# A nanobody against a HIRAN domain, one side chain at a time

Let's begin with a tryptophan. It sits on a strand of our target, a HIRAN domain-containing protein from Hydrogenovibrio, and offers a broad ring for a binder to lean on. Our binder is a nanobody. Every structure and binding effect I describe comes from prediction, not measurement.

Here is the target: MKTKSLVFPVKGHYYYSAQQAYDIGLLRPETPITLTPEPKNLQDKHAVQIWTHHFPCWLIGYVPRRKARFIGYLLEHDLIQNPALHYIRYRNQRLKLQLRVDYALPWKLRLDYWLSLLRF

And here is the starting nanobody: QVQLQESGGGLVQAGGSLRLSCAASGSTSNIQQRGWYRQAPGKQRELVAVITSDKTVYADSVKGRFTISRDNAKNTVYLQMDSLRPEDTAVYYCNAIEIGRIIYEYWGQGTQVTVSS

In silico complex, binder last:
Amino acid sequence: MKTKSLVFPVKGHYYYSAQQAYDIGLLRPETPITLTPEPKNLQDKHAVQIWTHHFPCWLIGYVPRRKARFIGYLLEHDLIQNPALHYIRYRNQRLKLQLRVDYALPWKLRLDYWLSLLRF
Amino acid sequence: QVQLQESGGGLVQAGGSLRLSCAASGSTSNIQQRGWYRQAPGKQRELVAVITSDKTVYADSVKGRFTISRDNAKNTVYLQMDSLRPEDTAVYYCNAIEIGRIIYEYWGQGTQVTVSS
């Protein structure tokens, strides 16, 4: 069973919080991150927050809506490995961040995930 | 289940000092990070200072003027603000981070700090 990688942008990153983390040198390629479900989110019950993992720990954005349900499923089953920043660029006063998430999804759980999409 | 209450805000002239306090109550045993943030009118909330058991971080705009500290016996975090400037005017919020299987974030209600020129 092979580990797969998923790379996606950080969405809704708040310029001041993520920008401050960048300014103090916290955000580098391979910086560890923590993914935290936010089931009480009024805009999206599948929302997943993205936090810096080590000191200081603070919220830098969200997993994209299109990926959030799948990422949440992986989190629920403890299948995510080494989530970390993949790409950081600061240009024209804009910060662009991408994450990499590694995972191994057994075929039975892959089928289970596909079936869950039919019910919801 | 953590409640945070700020105190110590007020009006002060430029160059003056204030000390903010943030008392925590409730189930605080898993709180690993405490901090202060501020939000000026029309601006987004920004980090001011953060403390853990052995480390501190400050925003560049407050380094050398502000000091974060804590009293574990009183479950209280302080922000000593010296050499205050009008641009420090904001609502100051304390924050606590509980780290377990997932991350929980707690905020206080905020305390106003106004620095007159």
């Amino acid at each position: 069973m092979k580990t797969k990688s998923l790379v996606f942008p950080v969405k809704g990153h708040y310029y001041y919080s993520a920008q401050q983390a960048y300014d103090i040198g916290l955000l580098r390629p391979e910086t560890p991150i923590t993914l935290t479900p936010e089931p009480k989110n009024l805009q999206d019950k599948h929302a997943v927050q993205i936090w810096t993992h080590h000191f200081p720990c603070w919220l830098i954005g969200y997993v994209p809506r299109r990926k959030a349900r799948f990422i949440g499923y992986l989190l629920e089953h403890d299948l995510i490995q080494n989530p970390a920043l993949h790409y950081i660029r600061y240009r024209n006063q804009r910060l662009k961040l991408q994450l990499r998430v590694d995972y191994a999804l057994p075929w039975k759980l892959r089928l289970d995930y596909w079936l869950s999409l039919l019910r919801f | 289940q953590v409640q945070l209450q700020e105190s110590g805000g007020g009006l002060v002239q430029a160059g003056g000092s204030l000390r903010l306090s943030c008392a925590a109550s409730g189930s605080t045993s898993n709180i690993q990070q405490r901090g202060w943030y501020r939000q000026a009118p029309g601006k987004q909330r920004e980090l001011v200072a953060v403390i853990t058991s052995d480390k501190t971080v400050y925003a560049d705009s407050v380094k050398g003027r502000f000091t974060i500290s804590r009293d574990n016996a009183k479950n209280t975090v302080y922000l000593q603000m010296d050499s205050l400037r009008p641009e420090d005017t904001a609502v100051y919020y304390c924050n606590a981070i509980e780290i377990g299987r997932i991350i929980y974030e707690y905020w206080g209600q905020g305390t106003q700090v106004t620095v007159s020129s």

Numbering runs sequentially along each chain, without an antibody scheme. That tryptophan is the target's Trp51, met by the binder's Ile97, Ile103 and Glu105 from the third binding loop, CDR3. Nearby, CDR1 and CDR2 meet a target loop carrying Phe55, Pro56 and Cys57. Each step changes the best design so far, which I'll call the template, and only a design that ranks higher replaces it.

## Around the tryptophan and its neighboring strand

We start with valine in place of the binder's Ile102, in CDR3. It is predicted to be tolerated, with no gain, so the template stays. Both side chains rest against the target's Thr36, which suggests that isoleucine's extra carbon adds little.

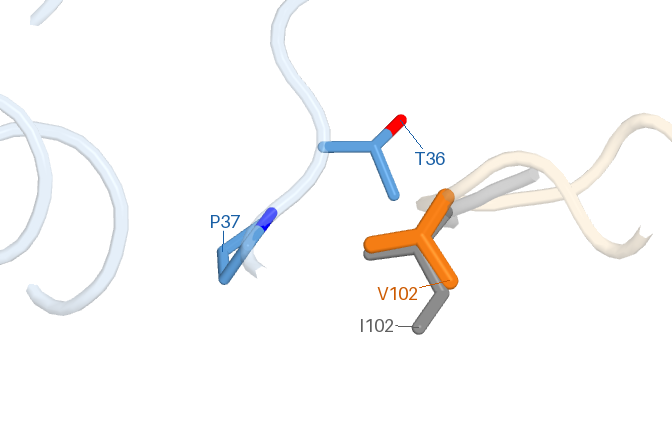
Valine in place of Ile102 near target Thr36 and Pro37, with the old side chain gray, the new one orange and target residues blue. The close-ups each come from a single predicted structure, whose polar contacts are dashed; a bond that most other predictions lack is treated as absent in the text.

Next come tyrosine in place of Gln33, in CDR1, and valine in place of Glu105. The pair ranks far lower. In the template, Gln33 lies against the target's Pro56 and Cys57 and hydrogen-bonds to the Cys57 backbone, while Glu105 touches Trp51. The variant cannot be placed reliably on the target, so we have no new contacts to read, and either change could be responsible.

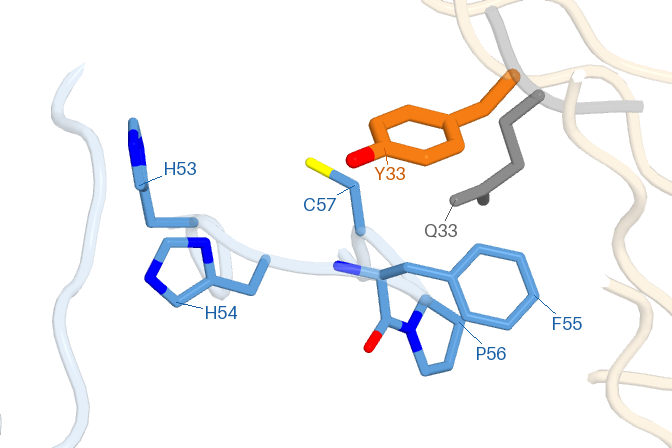
Tyrosine in place of Gln33, with target Phe55, Pro56 and Cys57.

Now take leucine in place of Glu105, alone. Computed binding goes down sharply, and again no dependable binding geometry emerges. You might expect a greasy side chain to suit the target's Trp51, but this position may need a polar tip, or may not fit leucine's branched shape.

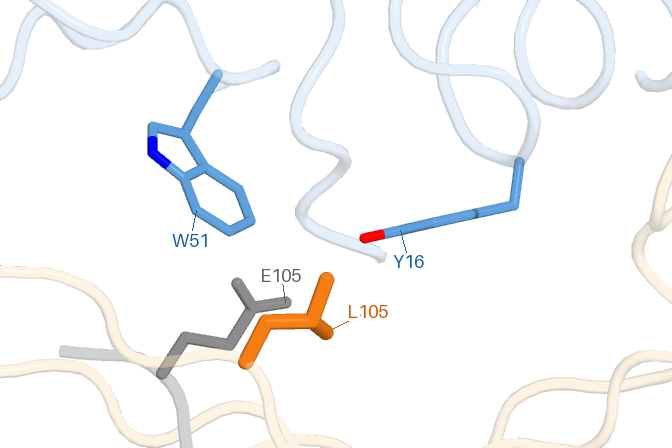
Leucine in place of Glu105, with target Tyr16 and Trp51.

Glycine in place of Lys55, in CDR2, together with proline in place of Glu105, is computed to be unfavorable. Proline still meets the target's Trp51, but glycine gives up lysine's contact with target Phe55. The nanobody shifts, gaining contacts with Phe55 and Tyr16 elsewhere while losing others with Pro56 and Thr36. Both changes alter backbone flexibility, and we can't separate their effects.

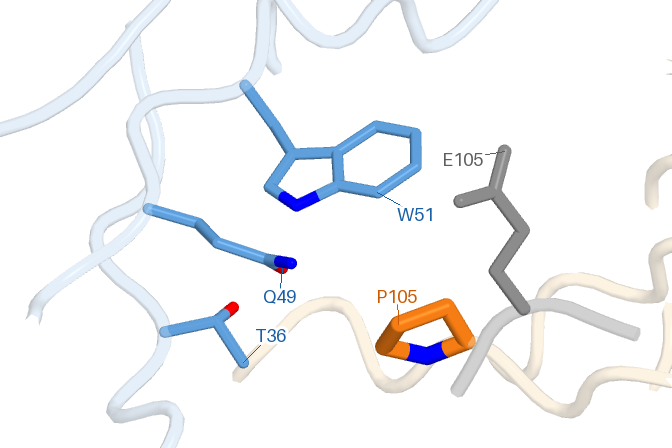
Proline in place of Glu105, with target Thr36, Gln49 and Trp51.

With asparagine in place of Ile102, the ranking holds about steady. Asparagine leans on the target's Thr36 as isoleucine does, so that contact apparently doesn't require a hydrophobic partner.

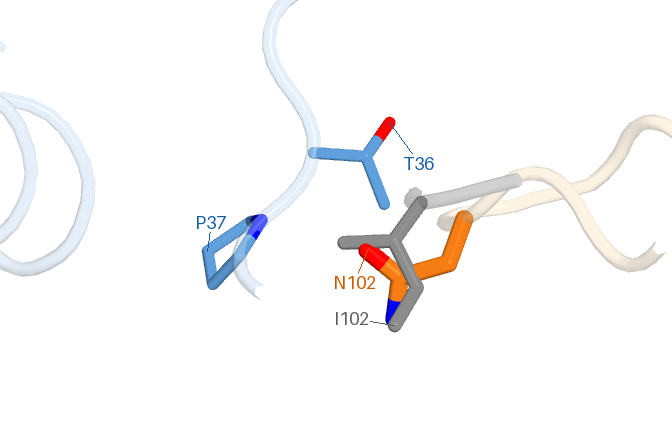
Asparagine in place of Ile102, with target Thr36 and Pro37.

The next step puts valine in place of Ile97 and leucine in place of Ile103. This is predicted to be severely damaging. Both isoleucines touch the target's Trp51, and Ile103 also reaches Thr34, whereas the variant has no trustworthy placement. Since the chemistry stays hydrophobic, I infer that shape matters at one or both positions.

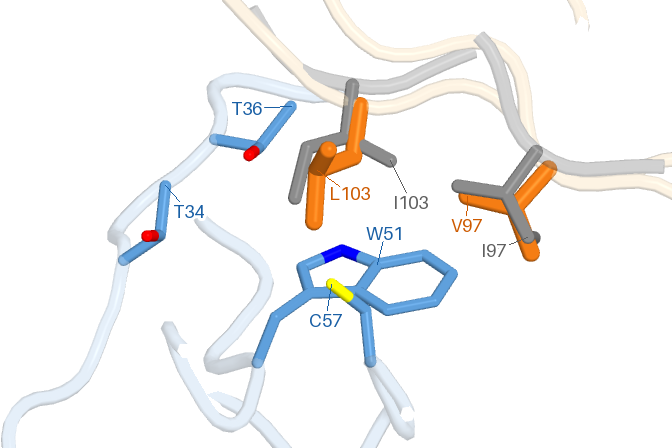
Valine in place of Ile97 and leucine in place of Ile103, with target Thr34, Thr36, Trp51 and Cys57.

## The phenylalanine loop and the threonine strand

Isoleucine in place of the binder's Lys55 leaves computed binding essentially unchanged. Its contact moves from the target's Phe55 to Pro56. Meanwhile, binder Gln32 and Ile99 pick up Phe55, and binder Val57 lets go of Pro56. It looks like an even trade, and our template is still the starting design.

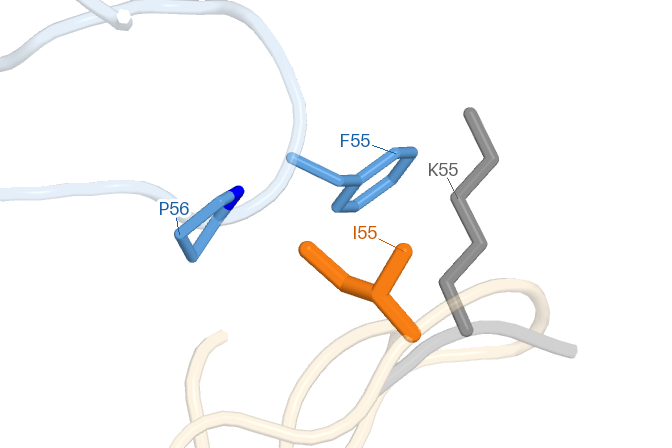
Isoleucine in place of Lys55, with target Phe55 and Pro56.

What about tyrosine in place of Ile102? It ranks far higher and becomes the template. Where isoleucine touches the target's Thr36, tyrosine reaches Pro37 and Pro39. Aromatic faces pair well with proline rings, which plausibly explains what valine and asparagine don't supply. Across the interface, binder Gln33 also gains contact with Phe55, and binder Val50 with Pro56.

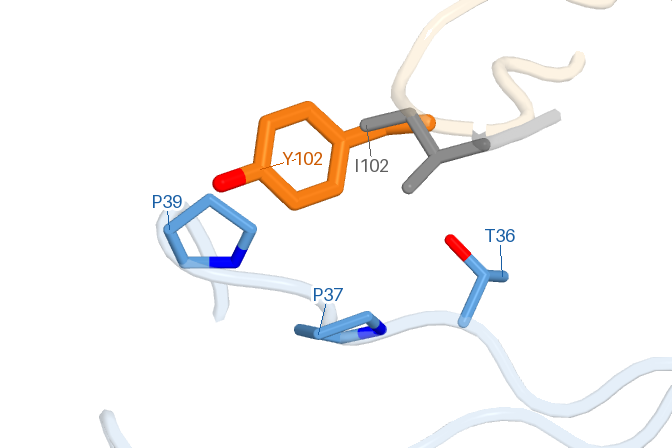
Tyrosine in place of Ile102, with target Thr36, Pro37 and Pro39.

From there, glycine in place of Tyr102 is computed to be strongly unfavorable. The proline contacts disappear, and glycine finds no lasting partner. Binder Ile103 slides from the target's Thr36 toward Thr34 and Cys57, and Val50 loses Pro56. The ring may therefore help position its neighbors as well.

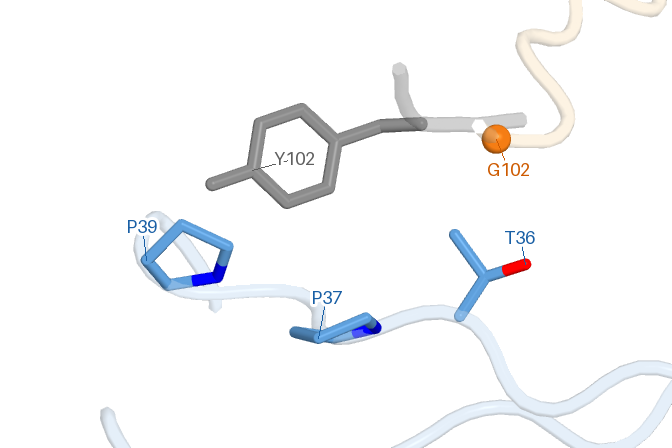
Glycine in place of Tyr102, with target Thr36, Pro37 and Pro39.

Over in CDR2, we have glutamate in place of the binder's Thr52. Computed binding goes up, and the change joins the template. Both residues lie against the target's Phe55, so the local contact doesn't explain the gain. The differences appear in CDR3: Arg101 gains a hydrogen bond to the target's Leu75 backbone, Ile99 meets Cys57, Tyr102 trades Pro39 for Thr36, and Ile103 loses its packing against Thr36. The benefit may be indirect.

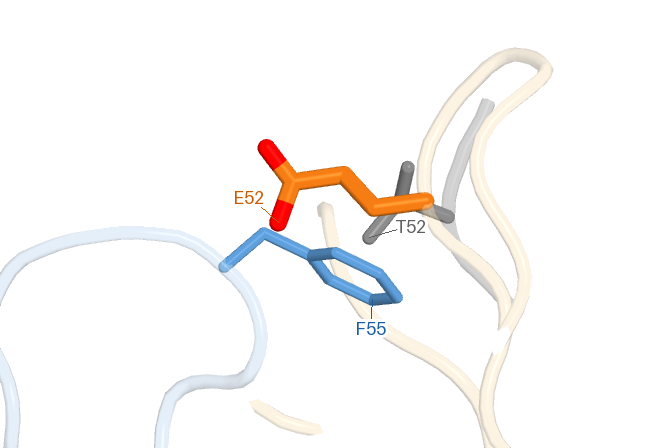
Glutamate in place of the binder's Thr52, with target Phe55.

Tyrosine in place of Thr56, in CDR2, combined with methionine in place of Ile97, is predicted to be neutral and isn't kept. Binder position 56 only grazes the target's Phe55 with either side chain. Methionine preserves the contact with Trp51, perhaps because it is large and flexible enough to fill isoleucine's space.

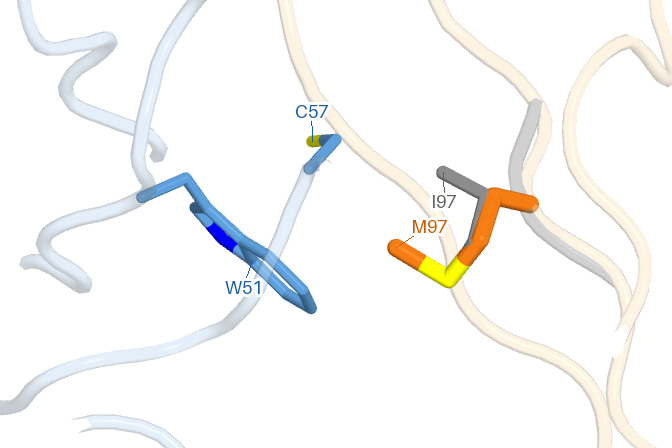
Methionine in place of Ile97, with target Trp51 and Cys57.

Phenylalanine in place of Tyr102 ranks about level, so tyrosine stays. Either ring covers the target's Thr36 and Pro37, which suggests that the hydroxyl contributes little.

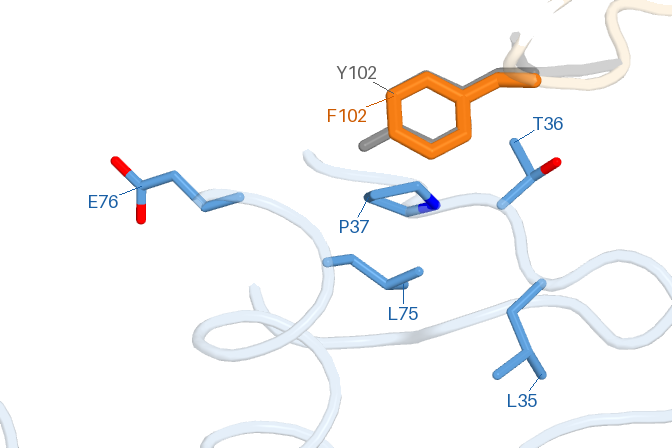
Phenylalanine in place of Tyr102, with target Thr36, Pro37, Leu75 and Glu76.

Now consider methionine in place of Val50 and isoleucine in place of Glu52, both in CDR2. Computed binding drops steeply. Methionine leaves the target's Phe55 for Pro56 and Trp58, isoleucine stays on Phe55, and binder Val57 loses Pro56. The longer methionine may crowd this loop, or losing glutamate may be costly; this step can't tell us which.

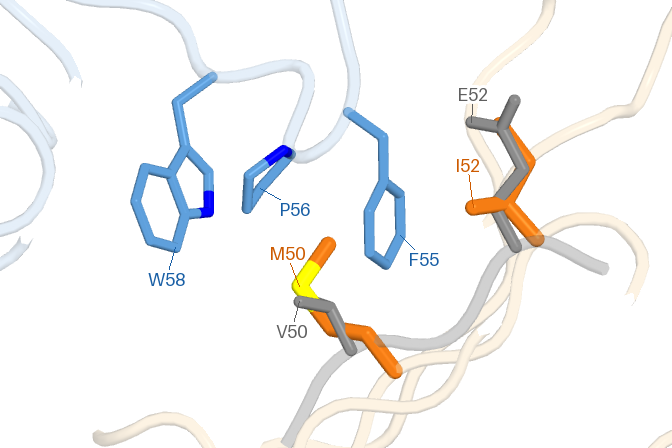
Methionine in place of Val50 and isoleucine in place of Glu52, with target Phe55, Pro56 and Trp58.

## Between the tryptophan and the cysteine

Back in CDR3, we put phenylalanine in place of Ile103 and glutamine in place of Glu105. The pair is predicted to be advantageous, and both enter the template. Phenylalanine keeps the contacts with target Thr34, Trp51 and Cys57, retains its backbone hydrogen bond to Thr36, and also reaches His53. Glutamine stays against Trp51, preserving glutamate's shape and a polar tip without the charge.

In the binder's framework, Gln44 now touches target Tyr14 and the Arg45 backbone hydrogen-bonds to Ser17, although Tyr37 loses a hydrogen bond to target Trp58. The larger ring is a tempting explanation, but the credit belongs to the pair.

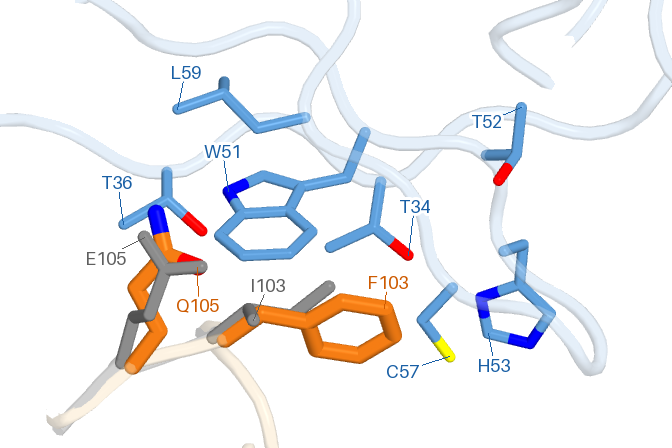
Phenylalanine in place of Ile103 and glutamine in place of Glu105, with target Thr34, Thr36, Trp51, His53 and Cys57.

Glycine in place of Ile97 ranks far lower. Isoleucine spans the target's Trp51 and Cys57, and glycine holds neither. Binder Phe103 also loses Thr34 and His53, and Gln44 loses Tyr14. Hydrophobic bulk here probably both covers the tryptophan and supports the rest of CDR3.

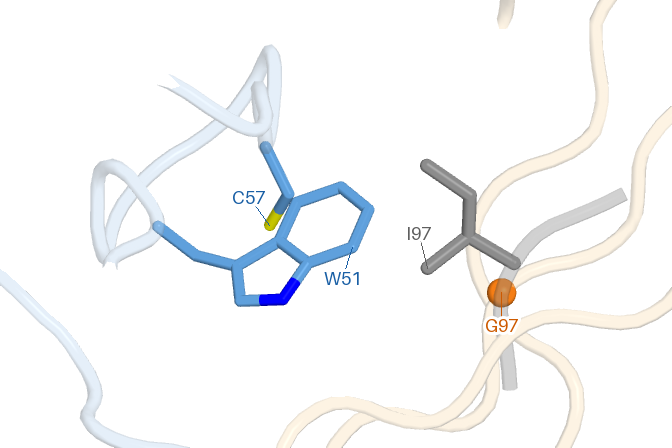
Glycine in place of Ile97, with target Trp51 and Cys57.

With tyrosine in place of Phe103, computed binding hardly moves, and the template stands. Tyrosine keeps the ring's contacts and adds hydrogen bonds to the backbone and side chain of target His53, while binder Gln44 loses Tyr14. New hydrogen bonds need not bring a net gain, since polar groups must give up water to form them.

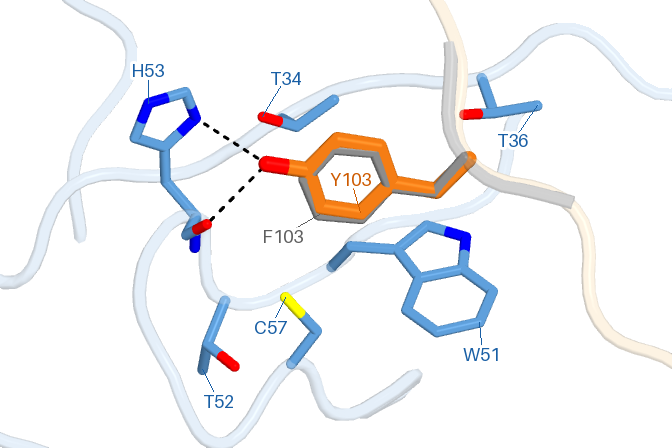
Tyrosine in place of Phe103, with target Thr34, Trp51, His53 and Cys57.

In CDR1, phenylalanine in place of Gln33 is computed to be highly unfavorable. The ring still touches the target's Phe55 and Cys57, but it loses Pro56 and cannot make glutamine's hydrogen bond to the Cys57 backbone. The framework's contacts with target Tyr14 and Ser17 go too. A need for a slender hydrogen-bonding side chain would fit both this result and the earlier pair containing tyrosine here.

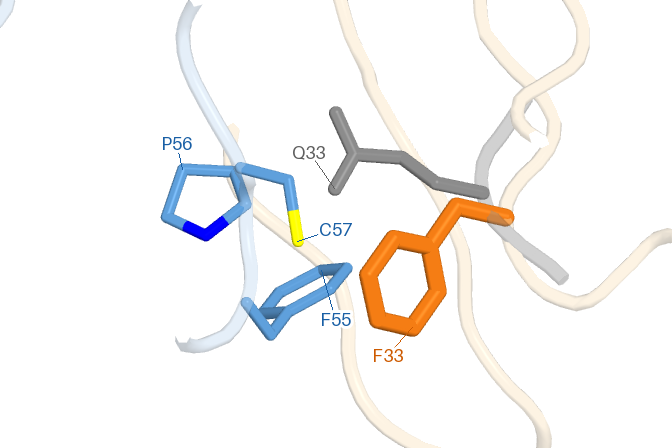
Phenylalanine in place of Gln33, with target Phe55, Pro56 and Cys57.

## The threonine and proline patch

Serine in place of Tyr102 sends computed binding down. Serine still touches the target's Thr36 but falls short of Pro37, consistent with the idea that covering the proline matters.

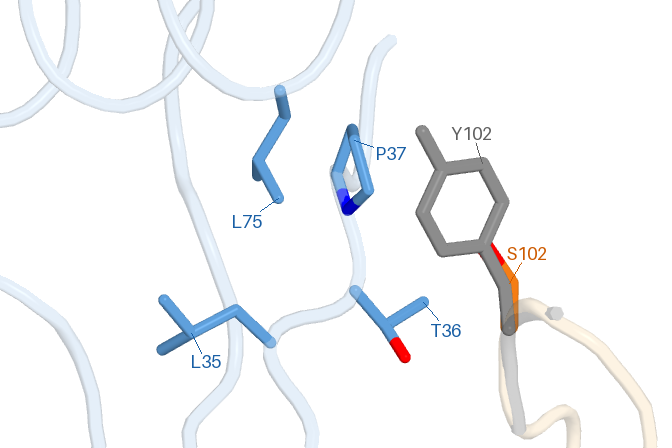
Serine in place of Tyr102, with target Thr36 and Pro37.

Phenylalanine in place of Tyr102, now on the updated template, is predicted to be tolerated without improvement. The contacts with target Thr36 and Pro37 persist, again pointing to the ring as the useful part. Tyrosine stays.

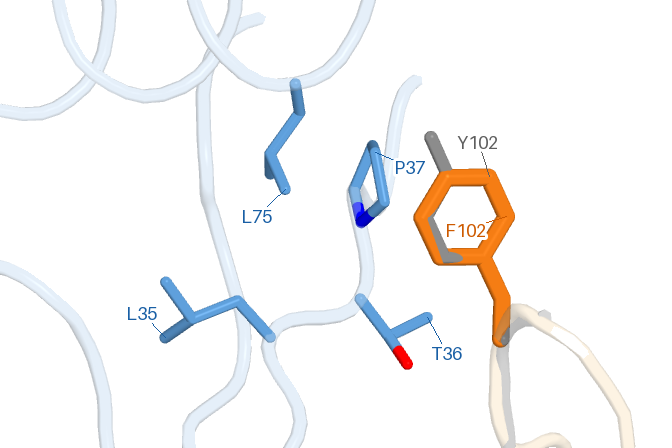
Phenylalanine in place of Tyr102, with target Leu35, Thr36, Pro37 and Leu75.

## The interface as a whole

That leaves us with the best design overall: QVQLQESGGGLVQAGGSLRLSCAASGSTSNIQQRGWYRQAPGKQRELVAVIESDKTVYADSVKGRFTISRDNAKNTVYLQMDSLRPEDTAVYYCNAIEIGRYFYQYWGQGTQVTVSS

It carries glutamate in place of Thr52, tyrosine in place of Ile102, phenylalanine in place of Ile103 and glutamine in place of Glu105. It ranks far higher than the start, and its interface is predicted with confidence.

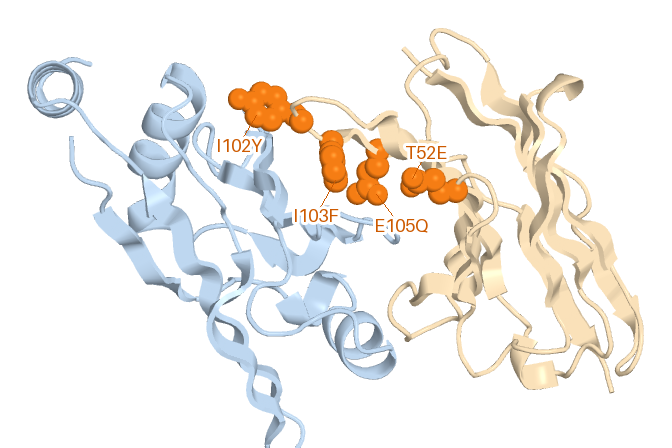
The whole final complex, with the target pale blue, the binder pale orange and side chains that differ from the start as orange spheres.

So what does this target want? In CDR3, the predictions favor an aromatic ring at binder position 102, either tyrosine or phenylalanine, over the target's Thr36 and Pro37. Around target Trp51, they favor a substantial hydrophobic side chain at 97, isoleucine or possibly methionine, and an aromatic ring at 103 together with glutamine at 105. Along the target's phenylalanine loop, they favor glutamine at 33, bonded to the Cys57 backbone, with valine at 50 and glutamate at 52 against Phe55. Binder positions 55 and 56 appear more forgiving.

The predictions argue against glycine at 97, glycine or serine at 102, an aromatic ring at 33 and leucine at 105. They also disfavor valine at 97 combined with leucine at 103, and methionine at 50 combined with isoleucine at 52. Even on a surface this rich in rings, they favor hydrophobic side chains only where the shape fits, with polar residues kept alongside them.